# Substitutions in a minibinder against bacterial 8-oxo-dGTP diphosphatase

Target sequence: MEERERALHVVAVGGVVVRDDAVLLVRMAYGPARGQYLFPGGLVEPGETLDQAVAREVLEETGVAAEPLGVIGLRTRYDGPRSDTYVMFLLEHRSGEPHPDGQESDDARYFGLPELEAAGDAVTGLSRYISLRVLRGEYCLQRFAADFDYRAAGRDPERWRIFC

Starting binder: MPSSAKLTDAQMRLLLRLLDDPGVSPALKREIYKFLRLYIMGDIDDDSDDDDSEASIAVHNRVMSAAYAAARR

In silico complex, binder last:
């Protein structure tokens, strides 16, 4: 009996940061989405949970400090032997004015509903679709389950977190 | 050298393997994370021709060259 090869699996996070009925997007300076706006985000790194990763990426890419409120969706796909999962969090703007990182992106700013409706392919299809749903209130929010008894379960909520 | 910024399955496997390798420098790992983000979050999941190519090809070639060098160590 042959053992099955393990799937290559990658997890990324994207941040849907809202302020004043607008969503924070960054414009990519190179790569497949060059010249298009999409959510700030990136791959999950060792030693962080998904919500920690998305807050870090938003801050690094835009200078905005934002609080993750919860999960609003995910995109799953495969490409040959690779599977990847892109988890999108809703975040609330806390402080800072957006600026690009000057390396991966060359612009960072908020888009309101009229701009998103008129954006065409200036915004990536997924980021435009999710942003419109968020600004129209057409989403479900899976919040951090603060009422779960993490201590009784022997879990550290900084390292083991439930969103439901 | 490839004429496009397309990332092959073999290249993806190498980059992911290097991220798990404690012998790989943190600086290279940060570059790999940023590079992979372009392909995961950009909603590009087919083998289309990508014609924005000199800057993107240059980044692709630089990252892959560093990755191949690290793999030989």
């Amino acid at each position: 009996m042959e053992e099955r090869e393990r799937a290559l699996h990658v997890v990324a996070v994207g941040g849907v940061v809202v302020r004043d009925d607008a969503v924070l997007l960054v414009r990519m300076a190179y790569g497949p989405a060059r010249g298009q706006y999409l959510f700030p985000g990136g791959l999950v790194e060792p030693g962080e949970t998904l919500d920690q990763a998305v807050a870090r990426e938003v801050l690094e890419e835009t200078g905005v400090a934002a609080e993750p409120l919860g999960v609003i969706g995910l995109r799953t796909r495969y490409d040959g032997p690779r599977s990847d999962t892109y988890v999108m969090f809703l975040l609330e703007h806390r402080s800072g004015e957006p600026h690009p990182d000057g390396q991966e992106s060359d612009d960072a700013r908020y888009f309101g509903l009229p701009e998103l409706e008129a954006a065409g392919d200036a915004v990536t299809g997924l980021s435009r679709y999710i942003s419109l749903r968020v600004l129209r209130g057409e989403y479900c929010l899976q919040r951090f389950a603060a009422d779960f008894d993490y201590r009784a379960a022997g879990r550290d909520p900084e390292r083991w977190r439930i969103f439901c | 050298m490839p004429s496009s910024a397309k990332l092959t399955d073999a290249q993806m496997r190498l980059l992911l393997r290097l991220l798990d390798d404690p012998g790989v420098s943190p600086a290279l790992k940060r570059e790999i994370y940023k590079f992979l983000r372009l392909y995961i979050m950009g909603d590009i999941d087919d083998d289309s021709d990508d014609d924005d190519s000199e800057a993107s090809i240059a980044v692709h070639n630089r990252v892959m060259s560093a990755a191949y060098a690290a793999a030989r160590r």

All structures and binding effects here are computed predictions, not measurements.

## Y33R+D49A

Q: My colleague thinks Y33R+D49A binds more poorly than the starting design. Is that true?

A: No, it is predicted to bind more strongly and becomes the parent sequence. In the binder's second helix, R33 keeps tyrosine's contacts with target L43 and E45, trading P46 for a charge that plausibly suits E45. Binder R37 gains a salt bridge to target E104. Loop position 49 makes no steady contact either way.

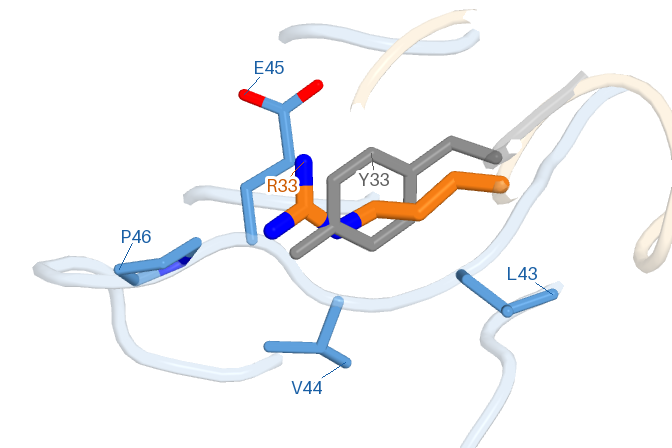
Y33R beside target L43, E45 and P46, with the old side chain gray, the new one orange and target residues blue. Only one of the repeated predictions is pictured each time, with dashes for its possible hydrogen bonds; the text goes by what most predictions agree on, which may be fewer bonds.

## D9Q+L36V+R37K

Q: Would you expect D9Q+L36V+R37K to help the binder engage the target?

A: No, predicted engagement is about the same, so the parent sequence stays. K37 keeps arginine's salt bridges to target E61 and E104 and adds E57, but loses M28. V36 still meets target L43, while Q9 only grazes P81. Gains and losses may cancel.

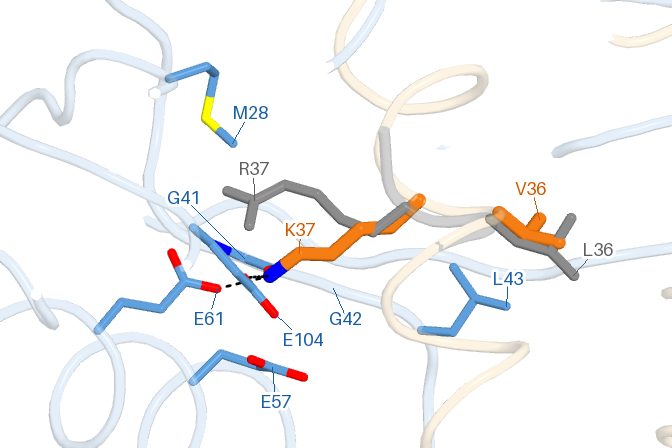
R37K and L36V near target L43, E57, E61 and E104.

## R30K+R33Q+S56P

Q: If R30K+R33Q+S56P were made, would binding suffer?

A: Yes, predicted binding suffers badly. Q33 leaves target L43 and only brushes E45, which K30 no longer reaches. In the third helix, P56 touches target P32 but lacks serine's hydrogen bond to the G31 backbone. Any of these losses could contribute.

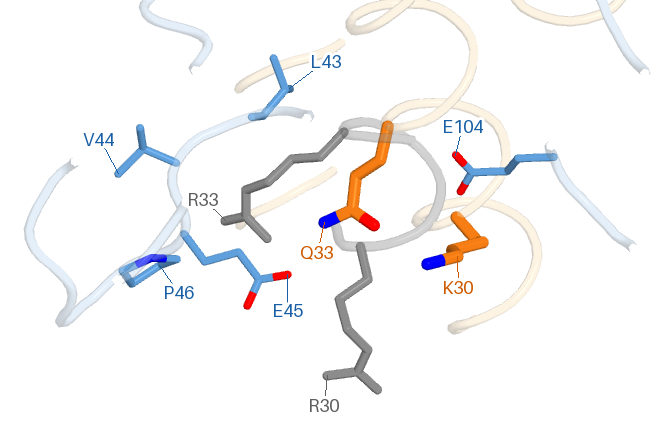
R33Q and R30K near target L43, E45 and E104.

## D20N+R33D

Q: Does D20N+R33D reduce affinity?

A: Yes, predicted affinity falls. D33 still touches target L43 but puts a negative charge beside E45, which probably repels it. In the first helix, N20 gives up a salt bridge to target R6.

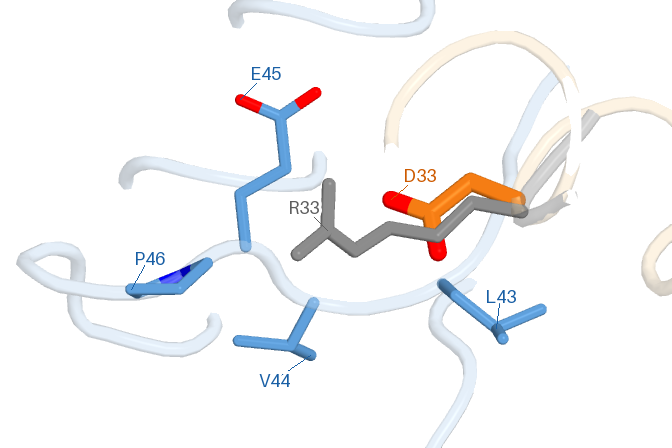
R33D beside target L43 and E45.

## M41Q+D51Q+S56N

Q: Is my colleague right that M41Q+D51Q+S56N binds more poorly than the parent sequence?

A: Yes, the prediction agrees. Q41 adds hydrogen bonds to target Y86 and the F39 backbone, though burying an amide can cost more than such bonds repay. Q51 loses the binder loop's contact with target G31 and salt bridge to R34. N56 preserves serine's hydrogen bond.

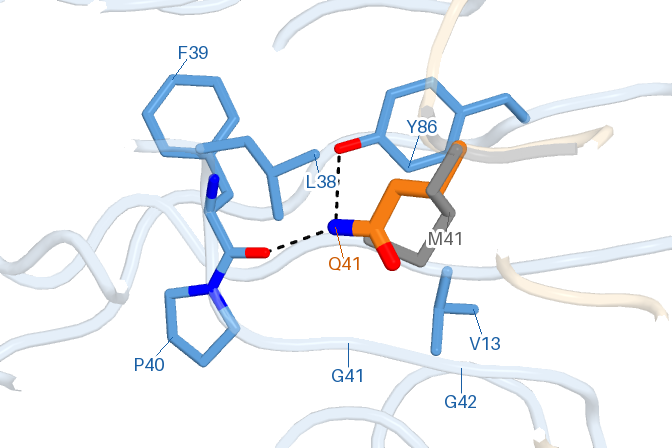
M41Q among target F39, G41 and Y86.

## M12F+I40K+A55G

Q: Should M12F+I40K+A55G help engagement?

A: No, it should hinder it greatly, by prediction. Binder I40 nestles against target V10, L43 and D84; lysine abandons these and brings its charge near R82, a likely penalty. F12 adds contact with target L8, while G55 loses a faint touch on Y30 and may loosen its helix.

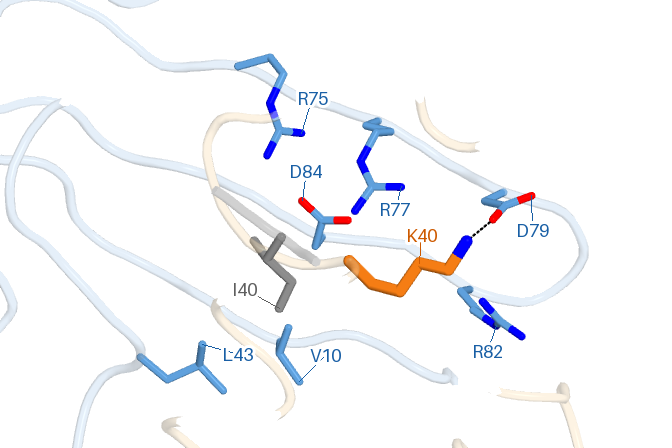
I40K near target V10, L43, R82 and D84.

## R37I+L38M+D51S

Q: Would binding suffer with R37I+L38M+D51S?

A: Yes, modelled binding is far weaker. I37 touches target G42 and L43 but cannot replace arginine's backbone hydrogen bonds or salt bridges to E61 and E104. S51 also drops the salt bridge to target R34, whereas M38 stays against Y30.

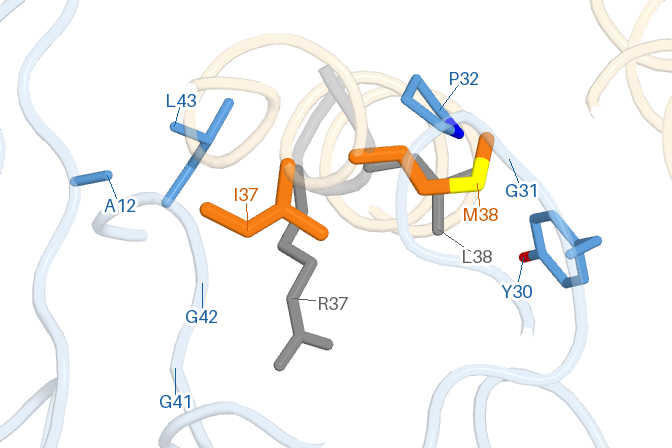
R37I and L38M near target Y30, G42 and L43.

## R33A+L38D+D43P

Q: Does R33A+L38D+D43P lower affinity?

A: Yes, computed affinity drops sharply. A33 retains target L43 but loses E45, and D38 leaves the ring of Y30 for P32. In the binder's loop, P43 meets target P32 and A33, apparently without making up the difference.

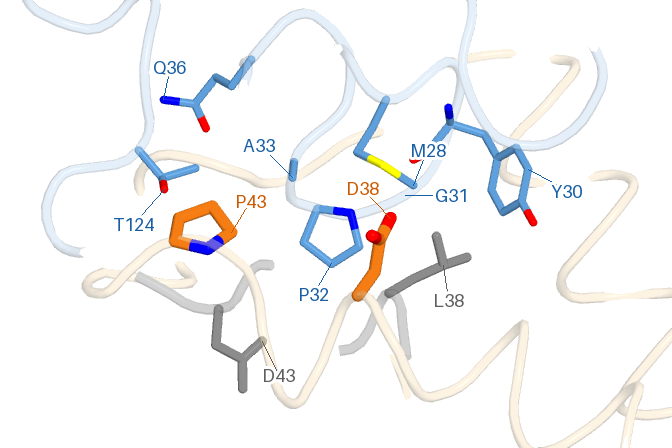
D43P and L38D near target Y30, P32 and A33.

## D9H+I44E+A55K

Q: A colleague expects D9H+I44E+A55K to bind more poorly than the parent sequence. Do you agree?

A: No, it is predicted to bind better and becomes the parent sequence. H9 removes a negative charge near target D79 and hydrogen-bonds to it. E44 bonds through its backbone to target R77, while K55 lies against Y30 and bonds to the Q103 backbone. Binder I40 and G42 gain backbone bonds too. No single substitution can claim the credit.

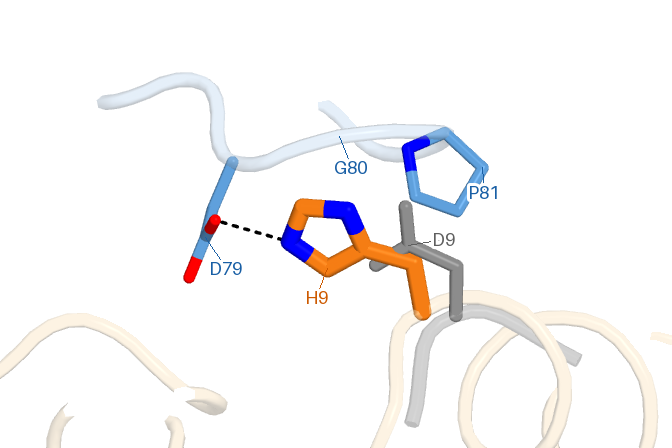
D9H beside target D79, G80 and P81.

## R17Q+R33F+A49M

Q: Would you expect R17Q+R33F+A49M to help?

A: No, it is predicted to hinder engagement. F33 covers target L43, E45 and P46 like the original tyrosine, suggesting that charge matters more here than coverage. Position 17 has no steady contact either way, and M49 touches target P32 as alanine does.

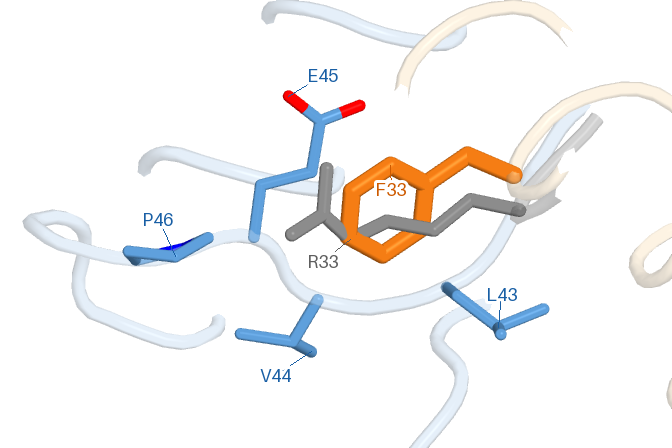
R33F against target L43, E45 and P46.

## I40W+D45R

Q: If I40W+D45R were made, would binding suffer?

A: Yes, severely in the prediction. W40 reaches target A12 but loses R82, D84 and the backbone bond to R77. Neighboring binder Y39 and G42 lose backbone bonds as well, suggesting the ring is too bulky. R45 swings from target D79 toward P32 and Q36.

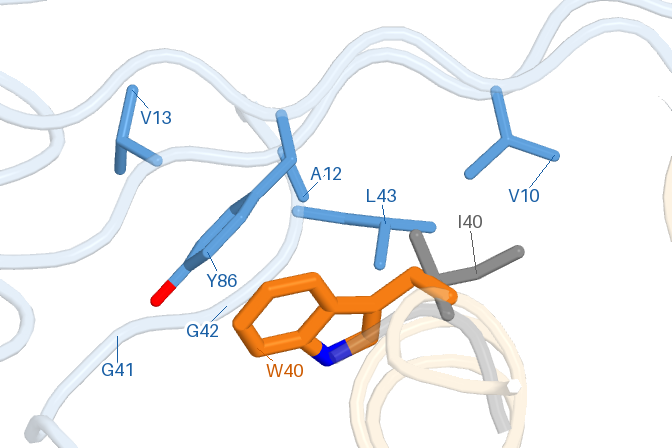
I40W among target V10, A12 and L43.

## R37K+Y39F+D46L

Q: Does R37K+Y39F+D46L reduce affinity?

A: No, predicted affinity rises, and this becomes the parent sequence. K37 pairs with target E57, E61 and E104, where this parent's arginine reaches only E61. L46 removes a like charge beside target D79 and keeps the backbone bond there, though a salt bridge to R82 goes. F39 stays against target P32. R37K also appears in an earlier neutral variant, so its share is uncertain.

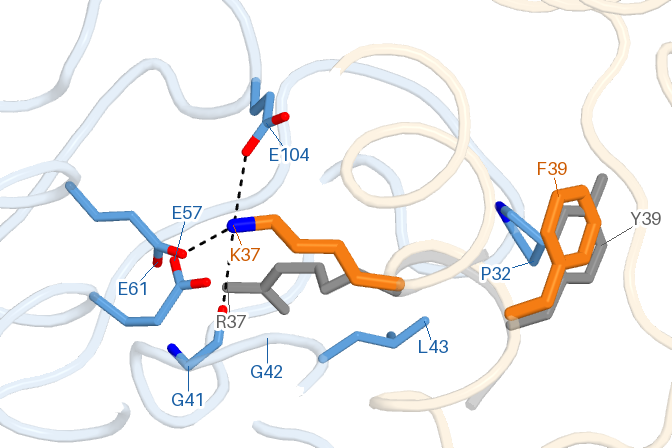
R37K and Y39F near target P32, E57, E61 and E104.

## K37L+E44A+D50E

Q: My colleague says K37L+E44A+D50E binds more poorly than the parent sequence. Is that so?

A: Yes, far more poorly, as modelled. L37 touches target G42 and L43 but forfeits lysine's salt bridges and its bond to the G41 backbone, probably the main cost. A44 loses the backbone bond to target R77, and position 50 still only skims P32.

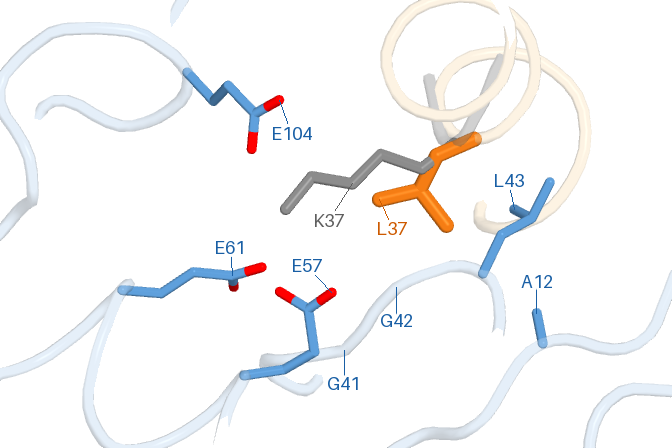
K37L near target G41, E57, E61 and E104.

## K34W+E44F+D50N

Q: Would K34W+E44F+D50N help the binder engage?

A: No, predicted engagement weakens. W34 still touches target E104 but offers no complementary charge. F44 keeps the bond to target R77 and adds P32 and A33, while N50 changes little locally. Binder D52 loses its salt bridge to target R34, which may contribute.

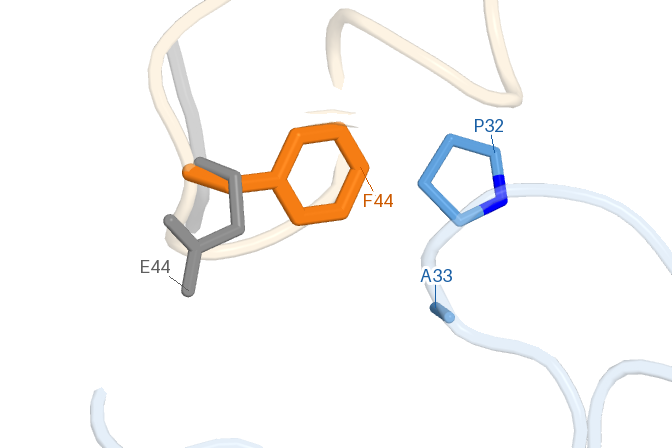
E44F beside target P32 and A33.

## L38N+M41L+D50E

Q: Would binding suffer under L38N+M41L+D50E?

A: No, predicted binding holds roughly steady, and the parent sequence is kept. N38 stays against target Y30 and adds a hydrogen bond to it. L41 preserves nonpolar contact with target G41 and Y86, and E50 remains peripheral. These matches may offset the salt bridges lost from binder K37 to target E104 and binder D52 to target R34.

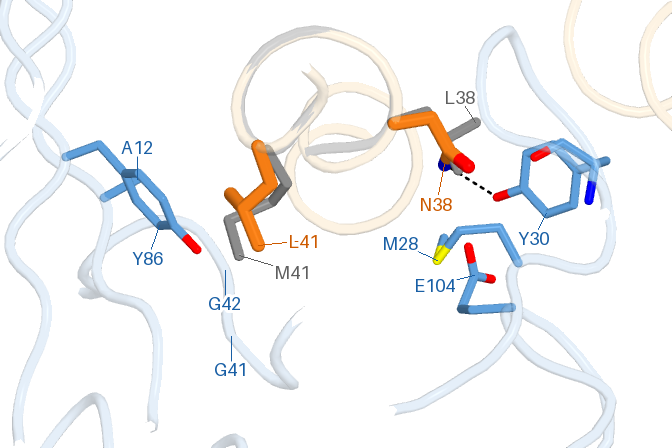
M41L and L38N near target Y30, G41 and Y86.

## L16K+L36Y+E44Y

Q: Does L16K+L36Y+E44Y cost affinity?

A: Yes, a great deal of predicted affinity. K16 sets a charge against nonpolar target L8 and V10, and Y36 extends from L43 to V10, possibly crowding the same patch. Y44 adds contacts with target P32, A33 and Q36, yet the variant gains nothing overall.

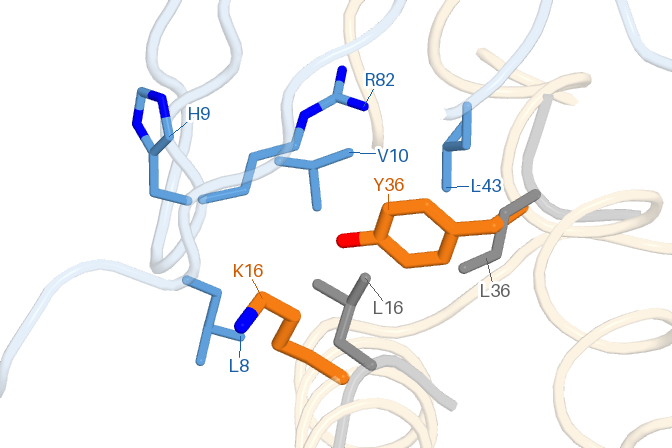
L16K and L36Y near target L8, V10 and L43.

## L19R+K37L+L38P

Q: Is my colleague right to think L19R+K37L+L38P binds more poorly than the parent sequence?

A: Yes, it is predicted to be much weaker. L37 again loses the salt bridges to the target's glutamates. P38 touches target M28, Y30 and P32, but proline may distort the helix. R19 brings charge to the edge of target V10 and L43.

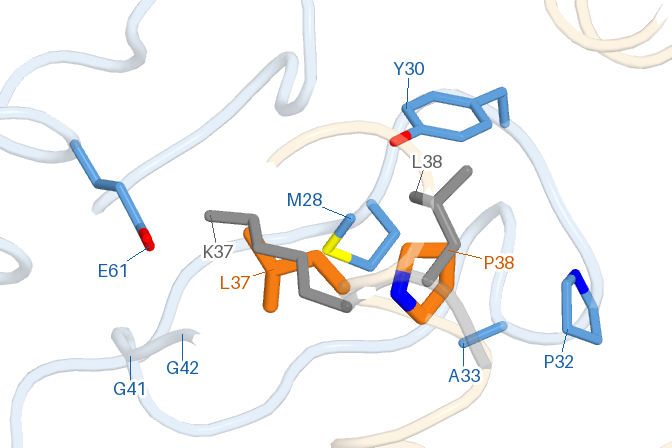
K37L and L38P near target Y30, G41 and E61.

## What this target wants

The best design carries D9H+Y33R+R37K+Y39F+I44E+D46L+D49A+A55K. It is predicted to bind far better than the start, with a confidently modelled interface.

Final binder: MPSSAKLTHAQMRLLLRLLDDPGVSPALKREIRKFLKLFIMGDEDLDSADDDSEKSIAVHNRVMSAAYAAARR

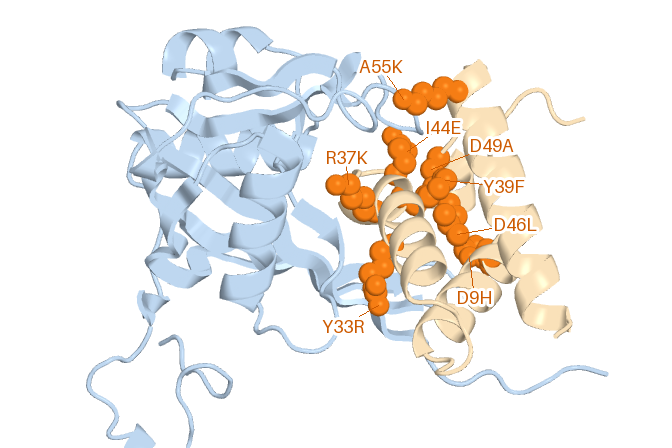
The final complex, with the target pale blue, the binder pale orange and side chains that differ from the start as orange spheres.

Because substitutions come in groups, lessons about single positions are inferences. The predictions favor positive charge along the binder's second helix: lysine or arginine at 37 for target E57, E61 and E104, and arginine at 33 beside E45. They also favor moderately sized nonpolar residues, with L16, L36 and I40 covering target L8, V10 and L43, and methionine or leucine at 41 against Y86.

Around this core, the favored designs keep leucine or asparagine at 38 against target Y30, backbone hydrogen bonds from the binder's loop to R75, R77 and D79, and D51 paired with R34. Removing acids at binder 9 and 46, near target D79, accompanies predicted gains.

The predictions argue against a nonpolar residue at 37, an acid at 33, lysine at 16 or 40, tryptophan at 40, and proline within the contacting helices.